# A nanobody against an Alteromonas TonB C-terminal domain-containing protein

A glutamate closes the target sequence, placing an acidic loop residue beside strands that carry valine and leucine side chains. This site belongs to a TonB C-terminal domain-containing protein from Alteromonas, and the binder is a 112-residue nanobody. Nothing here is measured in a laboratory: every structure is computed, and every effect is judged from those predictions.

Target sequence: MKYAFLASVFTLLSFNVHAVDVFGAVEITHLSPEKAERIWEREKQVMPRSPKAMAMKSVRGCSVFKFDVTEEGKVKNLELVSSLPEAKHFKPVKKLIKGWDWKVIEGKAKANEQKLVRLDFCMNRESSESVEAQCKAQTQLACE

Starting nanobody: EVQLVESGGGLVQAGGSLRLSCVASGINFGRGLKAWYRQPPGNERDWVATIIRRVTMYADSVKGRFTVSRDNAKNTLYLQMNSLEPEDTATYYCWDRFRNIWGQGTLVTVSS

Predicted starting complex, target first:
Amino acid sequence: MKYAFLASVFTLLSFNVHAVDVFGAVEITHLSPEKAERIWEREKQVMPRSPKAMAMKSVRGCSVFKFDVTEEGKVKNLELVSSLPEAKHFKPVKKLIKGWDWKVIEGKAKANEQKLVRLDFCMNRESSESVEAQCKAQTQLACE
Amino acid sequence: EVQLVESGGGLVQAGGSLRLSCVASGINFGRGLKAWYRQPPGNERDWVATIIRRVTMYADSVKGRFTVSRDNAKNTLYLQMNSLEPEDTATYYCWDRFRNIWGQGTLVTVSS
Repeated sequence: MKYAFLASVFTLLSFNVHAVDVFGAVEITHLSPEKAERIWEREKQVMPRSPKAMAMKSVRGCSVFKFDVTEEGKVKNLELVSSLPEAKHFKPVKKLIKGWDWKVIEGKAKANEQKLVRLDFCMNRESSESVEAQCKAQTQLACE
Repeated sequence: EVQLVESGGGLVQAGGSLRLSCVASGINFGRGLKAWYRQPPGNERDWVATIIRRVTMYADSVKGRFTVSRDNAKNTLYLQMNSLEPEDTATYYCWDRFRNIWGQGTLVTVSS
């Protein structure tokens, strides 16, 4: 009588849960002042990344902010004017805007400038190129 | 079809007042950014005032004298112009940014 020992090899199947690739984009639209009237521009022209808190919650949509850039180049009187979806989702954008450095445009004199700026936040699962195109198209829609 | 029609322009003495209206048809005018622009004779269009939600913004040249407002029940945008100066002489246009449409304009002439 031969006992066959079935050695149960517990193969630990490591289920590597790969995060699905999610591509994000941000678009900035300067609603006011008109380009010829602008005094201040962002020192870094590169599009910002979504704030971490918004990225973690997969926040998508748009927000419109009003603020002053003072003659010292500082952001004051920052106000969320409109958004889609609700304003609570875009609270982290205030800190993002306050973190921008400003420089005077060549040929302009320092002065207080009131700005109206729209930020769009987009995500898809296709590609960086696709989500950038999507976000540019989104800027043409109403933000409210 | 969608139209914006301005009215209320005319001849006024310096120091006087006018109220411009922009009536929209074929759309709900209550959404998105609306603006007033003006084009002085022989010059480019200049921004005058913007309204979005409850927020208003004005060009420095008109701040304190002009007030933009809207009446959603009448589908109408207004520009109240007080303490008018000869430099305010222009054709005034309303603009809907959301649809990128303009009215035909209304002429304001301010005499000294």

Numbering runs sequentially along each chain, with no antibody scheme. All substitutions are in the binder, and each mutant is built on and compared with the best design so far, called the current lead.

## p.Gly32Lys + p.Phe98Ile

In the binder's CDR1, the Gly32 backbone hydrogen-bonds to target Glu144, while Phe98 in CDR3 rests on target Leu141 and Ala142. Is a mutant with lysine and isoleucine here worse at binding?

Yes, it is predicted to be far worse, and the starting design remains the lead. No reliable pose emerges, so contacts cannot show which substitution is responsible.

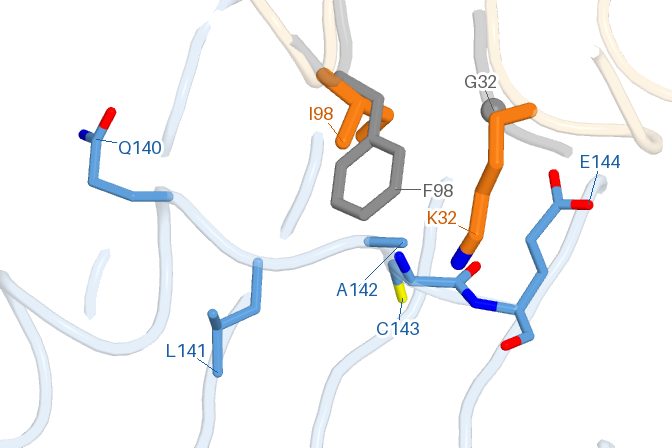
Substitutions p.Gly32Lys + p.Phe98Ile are laid onto the earlier pose, with old side chains gray, new ones orange and target residues Gln140 to Glu144 blue. Dashes in these pictures mark polar contacts in a single prediction; the discussion ignores those that don't recur across predictions.

## p.Arg53Leu + p.Thr56Gln

In CDR2, Arg53 lies against target Ser82 and Glu144, and Thr56 grazes target Lys66. Are leucine and glutamine tolerated in their places without loss of affinity?

No, predicted affinity falls sharply, and the mutant is dropped. Its placement on the target is uncertain, though removing a positive charge beside target Glu144 may contribute.

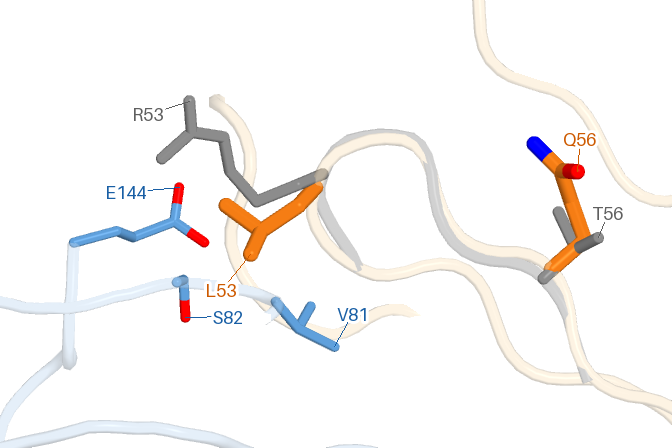
Substitutions p.Arg53Leu + p.Thr56Gln are overlaid on the earlier pose, with target Val81, Ser82 and Glu144.

## p.Gly30Gln + p.Ile52Gly

Gly30 in CDR1 only brushes target Glu144, whereas Ile52 in CDR2 covers target Val64, Val81 and Leu116. With glutamine at 30 and glycine at 52, would the complex be more or less stable?

Much less stable, the prediction says, so the lead stands. There is no dependable pose to inspect, but stripping a side chain from a hydrophobic patch is a plausible cost.

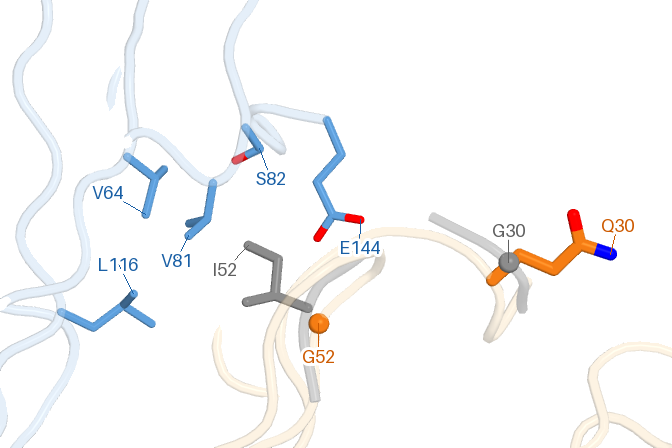
Substitutions p.Gly30Gln + p.Ile52Gly appear with target Val64, Val81, Ser82, Leu116 and Glu144.

## p.Ile52Phe + p.Val55Ala

Binder Ile52 sits on that same patch, and its CDR2 neighbour Val55 meets target Lys66 and Val81. Do phenylalanine at 52 and alanine at 55 strengthen the binder's hold?

Yes, predicted binding strengthens, and this mutant becomes the current lead. Phe52 keeps the isoleucine's partners and also reaches target Ser82 and Glu144, while Ala55 retains only target Val81. Binder Arg53 gains a hydrogen bond to target Ser82, and framework Trp47 meets target Glu37, although framework Tyr37 lets go of target Glu34. The broad ring probably covers the patch more fully, but the smaller alanine may share the credit.

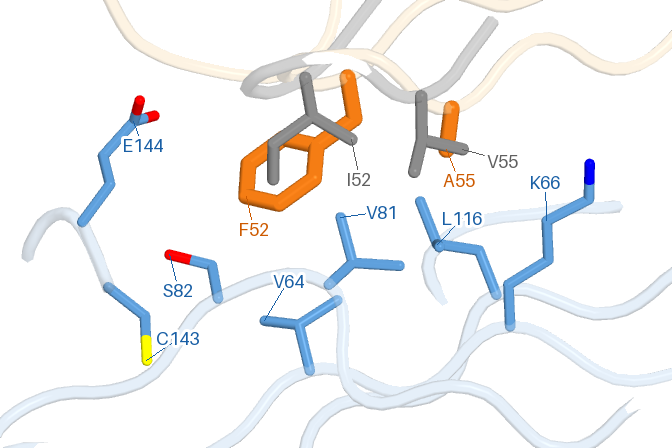
Substitutions p.Ile52Phe + p.Val55Ala are shown with target Val64, Lys66, Val81, Ser82, Leu116 and Glu144.

## p.Gly30Lys + p.Arg97Lys

Binder Gly30 skims target Glu144, and Arg97 in CDR3 now touches target Leu31 and forms a salt bridge with target Glu34. Does a mutant with lysine at both positions bind worse than the current lead?

No, it is predicted to bind better, and both lysines are carried forward. Lys30 has no lasting partner, and Lys97 repeats the arginine's contacts. Elsewhere, binder Arg54 gains a salt bridge to target Glu79 and a hydrogen bond to the backbone of target Leu80. The binder may settle differently, but contacts at the substituted positions do not explain the gain.

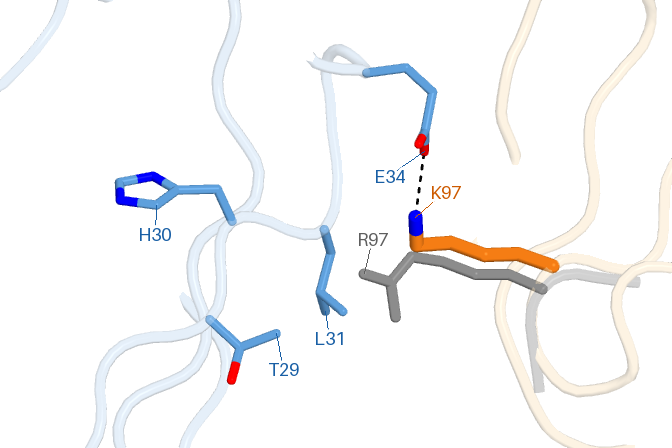
Substitution p.Arg97Lys is shown with target Thr29, His30, Leu31 and Glu34.

## p.Met57Leu + p.Lys97Arg

Met57 in CDR2 lies across target Ser32, Gln114 and Leu116, while binder Lys97 engages target Leu31 and Glu34. Are leucine at 57 and a return to arginine at 97 tolerated?

Yes, predicted affinity is about unchanged, and the lead is kept. Leu57 trades target Ser32 for Lys66 and Lys115, and Arg97 preserves the salt bridge. Binder Thr50 gains a hydrogen bond to target Ser32, but framework Asp46 approaches the similarly charged target Glu37, so gains and costs may cancel.

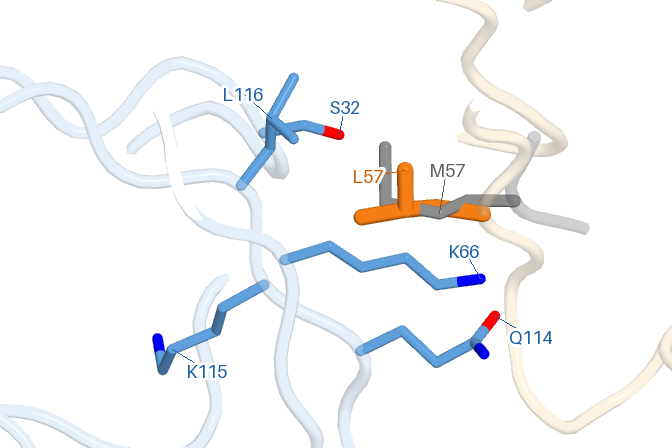
Substitution p.Met57Leu appears with target Ser32, Lys66, Gln114, Lys115 and Leu116.

## p.Arg31Tyr + p.Trp95Tyr

Arg31 in CDR1 leans on target Ala142 and Glu144, and Trp95 in CDR3 on target Glu34. Would two tyrosines make the complex more or less stable?

It is computed to be about equally stable, so neither is adopted. Tyr31 keeps both partners, while Tyr95 only just reaches target Glu34. This suggests that neither the charge at 31 nor the larger ring at 95 is essential.

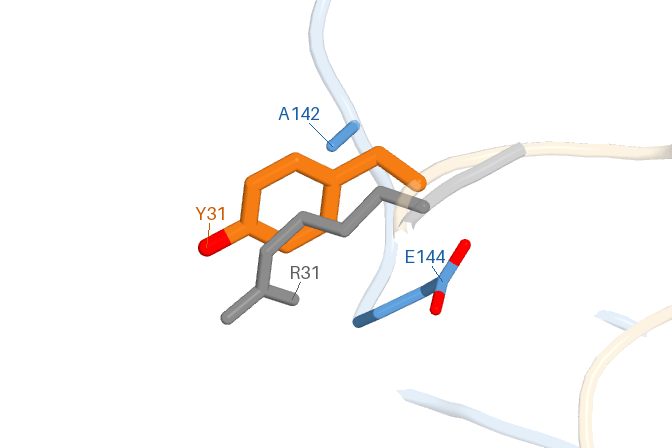
Substitution p.Arg31Tyr is drawn beside target Ala142 and Glu144.

## p.Thr56Trp + p.Lys97Arg

Binder Thr56 makes a backbone hydrogen bond to target Lys66, and Lys97 pairs with target Glu34 beside Leu31. Do tryptophan and arginine here tighten the hold?

No, modelled binding becomes far weaker, and the mutant is discarded. Trp56 loses the hydrogen bond and merely grazes target Gln114, while Arg97 exchanges the salt bridge for a position near positively charged target Arg118. The backbone bond from binder Tyr58 to target Gln114 also goes. Since Arg97 forms the salt bridge in earlier designs, the bulky tryptophan is the likelier disturbance.

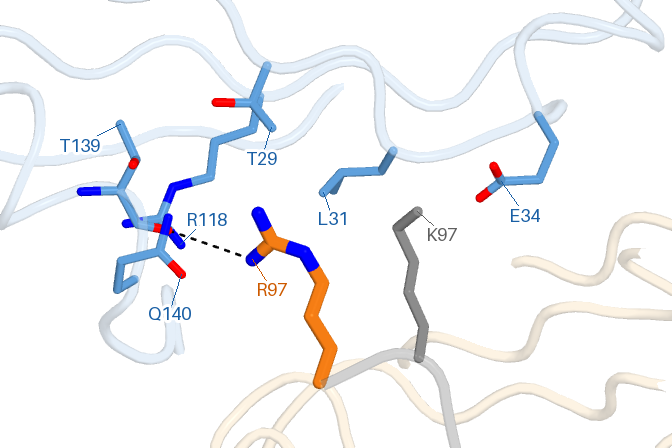
Substitution p.Lys97Arg is shown with target residues including Leu31, Glu34 and Arg118.

## p.Lys97Glu + p.Phe98Leu

In CDR3, Lys97 contacts target Leu31 and Glu34, while Phe98 now has just a glancing contact with target Gln140. Is binding worse with glutamate at 97 and leucine at 98?

Yes, far worse by prediction, leaving the lead in place. Glu97 has no salt bridge and hardly reaches target Leu31, and binder Tyr58 again loses its backbone bond. Leu98 does settle on target Leu141 and Ala142, but reversing the charge opposite target Glu34 probably outweighs that.

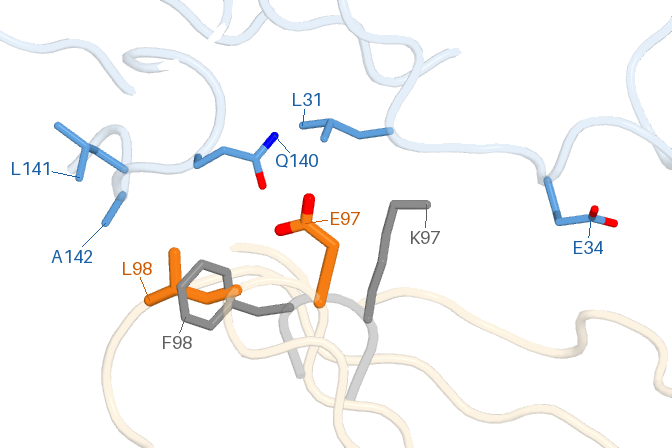
Substitutions p.Lys97Glu + p.Phe98Leu appear with target Leu31, Glu34, Gln140, Leu141 and Ala142.

## p.Gly32Ser + p.Thr56Met

Binder Gly32 and Thr56 make backbone hydrogen bonds to target Glu144 and Lys66, respectively. Can serine and methionine replace them without loss of affinity?

No, affinity is expected to fall, and the lead is retained. Met56 keeps its bond, but the new serine has no persistent contact, and binder Phe52 slips off target Ser82 and Glu144. Glycine may permit a close approach or backbone shape that even a small side chain hinders.

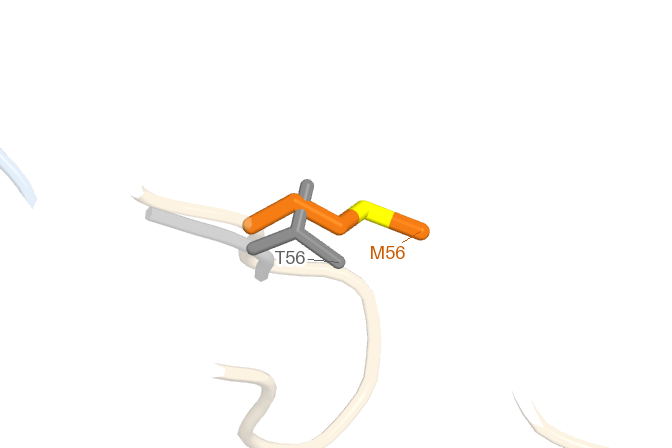
Substitution p.Thr56Met is shown with no target residue near enough to draw.

## p.Arg31Val + p.Gly32Ile

Binder Arg31 touches target Ala142 and Glu144, and Gly32 hydrogen-bonds to that glutamate. With valine and isoleucine in this stretch of CDR1, would the complex be more or less stable?

It is predicted to be much less stable, so neither is kept. Val31 finds no steady partner, Ile32 only brushes target Glu144, and binder Arg54 loses its links to target Glu79 and Leu80. Two branched side chains may distort the loop enough to unsettle CDR2 as well.

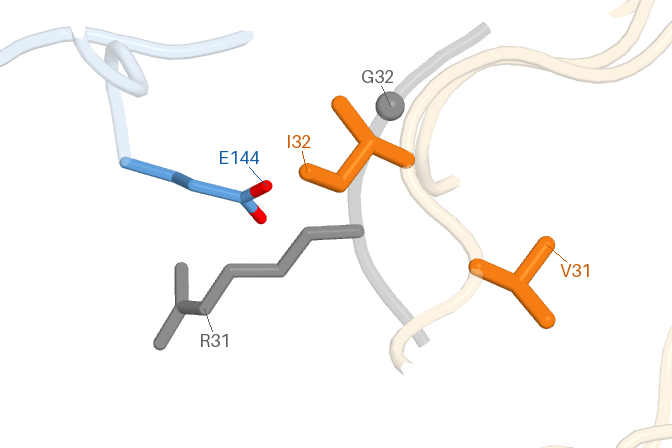
Substitutions p.Arg31Val + p.Gly32Ile appear with target Glu144, the old binder laid onto the new pose.

## p.Arg54His + p.Met57Leu

In CDR2, Arg54 bonds to target Glu79 and the Leu80 backbone, while Met57 rests on target Ser32, Gln114 and Leu116. Do histidine at 54 and leucine at 57 strengthen the hold?

Yes, computed binding is stronger, and this mutant takes over as the current lead. His54 hydrogen-bonds to target Glu79 and lies against target Val81. Leu57 spans target Lys66, Gln114, Lys115 and Leu116, and binder Thr50 gains its bond to target Ser32. The earlier Leu57 mutant shows no net gain, so histidine may supply the benefit here, or Arg97 may mask a benefit of leucine there.

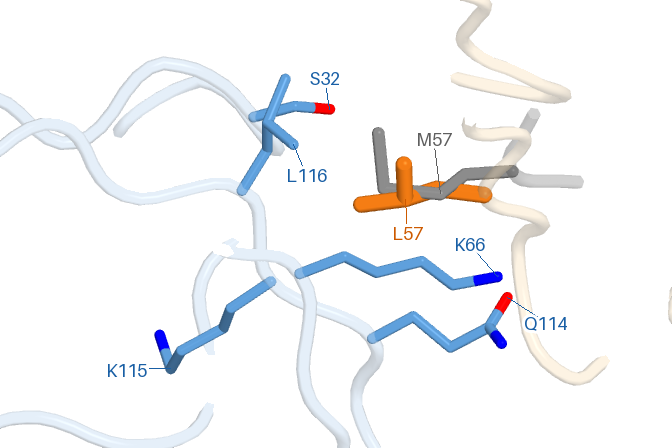
Substitution p.Met57Leu is drawn among target Ser32, Lys66, Gln114, Lys115 and Leu116.

## p.Arg53Tyr + p.Thr56Ile

Binder Arg53 now lies along target Val81 and Ser82 and forms a salt bridge with target Glu144, while Thr56 bonds to target Lys66. Is a mutant with tyrosine and isoleucine here worse at binding?

Yes, it is predicted to be worse, and it is set aside. Ile56 keeps the backbone bond and Tyr53 hydrogen-bonds to target Glu144, but binder Gly32 and Phe52 both lose that glutamate. Binder Arg31 takes over the salt bridge, apparently without making up the difference.

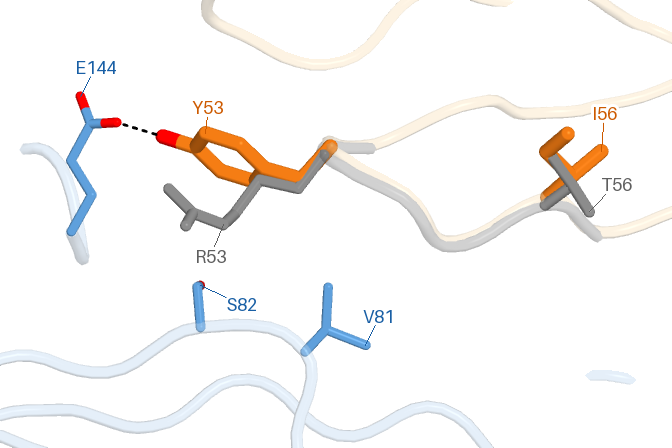
Substitutions p.Arg53Tyr + p.Thr56Ile are shown with target Val81, Ser82 and Glu144.

## p.His54Asp + p.Lys97Arg

Binder His54 contacts target Glu79 and Val81, and Lys97 bonds to target Glu34 and the Leu31 backbone. Are aspartate at 54 and arginine at 97 tolerated?

No, predicted affinity drops, and the lead holds. Asp54 makes no sustained contact, plausibly because target Glu79 repels it. Arg97 keeps the salt bridge but touches target Leu31 without the hydrogen bond, which may add to the loss.

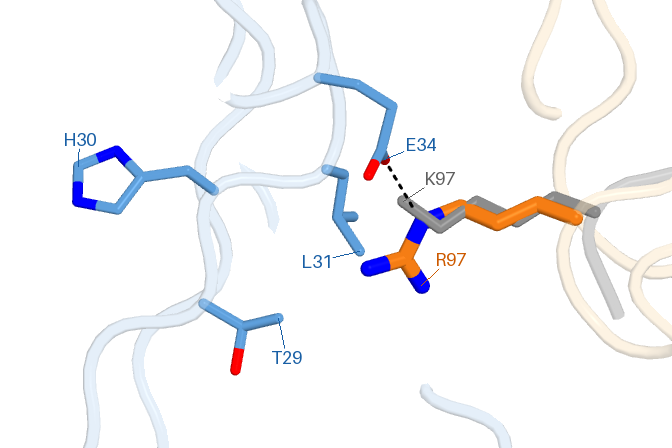
Substitution p.Lys97Arg appears beside target Thr29, His30, Leu31 and Glu34.

## p.Thr50Leu + p.Leu57Thr

In CDR2, Thr50 hydrogen-bonds to target Ser32, and Leu57 covers target Lys66 and Gln114 to Leu116. If the two side chains swapped places, would the complex be more or less stable?

Less stable, as modelled, so the swap is not kept. Leu50 makes only faint contacts, and Thr57 bonds to target Ser32 but abandons the leucine's partners. Binder Phe52 loses target Leu116, and binder Tyr58 its backbone bond. Relocating the hydrogen bond seems not to repay the lost packing.

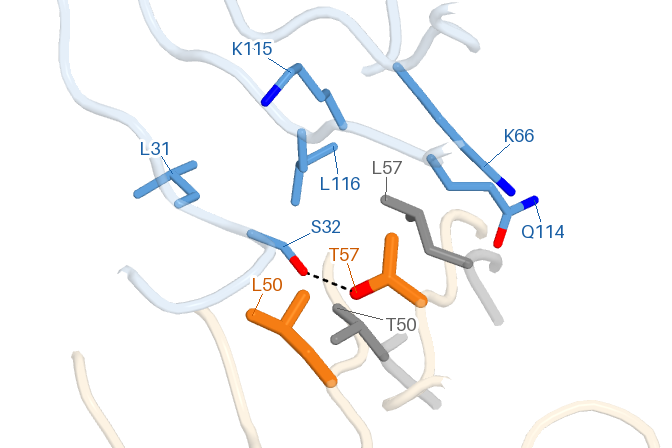
Substitutions p.Thr50Leu + p.Leu57Thr appear with target Leu31, Ser32, Lys66 and Gln114 to Leu116.

## p.Leu33Tyr + p.Phe52Leu

Leu33 in CDR1 meets target Leu31, while binder Phe52 covers target Val64, Val81, Ser82, Leu116 and Glu144. Do tyrosine at 33 and leucine at 52 improve the grip?

No, predicted binding is far weaker, and the lead is unchanged. The mutant cannot be placed with confidence, so crowding at 33 and reduced coverage at 52 remain guesses.

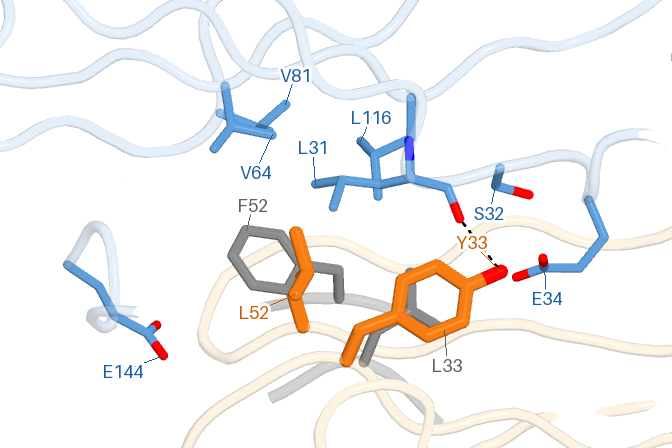
Substitutions p.Leu33Tyr + p.Phe52Leu are shown with target residues including Leu31, Val64, Val81 and Leu116.

## p.Gly32Asn + p.Lys97Ile

Binder Gly32 bonds to target Glu144, and Lys97 to target Leu31 and Glu34. Does a mutant with asparagine and isoleucine here bind worse than the current lead?

Yes, the prediction is far worse, and the mutant is dropped. Both new residues merely skim those partners, with the hydrogen bonds and salt bridge gone. Losing polar anchors in two loops at once probably explains the size of the drop.

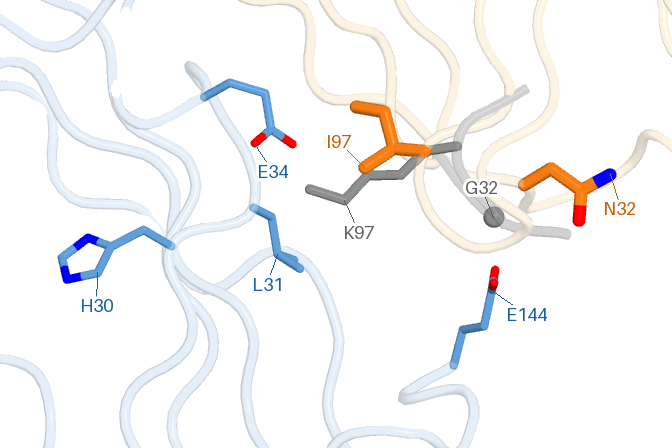
Substitutions p.Gly32Asn + p.Lys97Ile appear with target His30, Leu31, Glu34 and Glu144.

## The resulting design

The best design carries p.Gly30Lys + p.Ile52Phe + p.Arg54His + p.Val55Ala + p.Met57Leu + p.Arg97Lys. It is predicted to bind far better than the starting nanobody, with a confidently modelled interface.

Final nanobody: EVQLVESGGGLVQAGGSLRLSCVASGINFKRGLKAWYRQPPGNERDWVATIFRHATLYADSVKGRFTVSRDNAKNTLYLQMNSLEPEDTATYYCWDKFRNIWGQGTLVTVSS

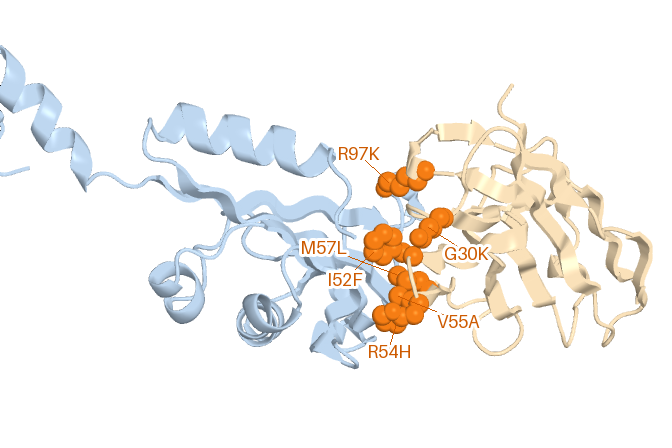
The whole final complex shows the target in pale blue and the binder in pale orange, with side chains that differ from the start as orange spheres.

## What does this target want from a binder?

The predictions favor an interface centred on CDR2. Binder Phe52, accompanied by a small Ala55, covers target Val64, Val81 and Leu116, and Leu57 extends the packing. Around them, binder Thr50 offers a hydroxyl to target Ser32, Arg53 a positive charge to target Glu144, and His54 a hydrogen bond to target Glu79. Positions 56 and 58 add backbone bonds to target Lys66 and Gln114. In the other loops, the predictions favor glycine at 32 beside target Glu144 and a positive residue at 97, lysine in the best design, opposite target Glu34.

They disfavor every tested replacement of Gly32, acids at 54 or 97, loss of the arginine at 53, glycine or leucine at 52, tryptophan at 56, and exchanging the side chains at 50 and 57. Because the substitutions come in pairs, each single-position preference remains an inference.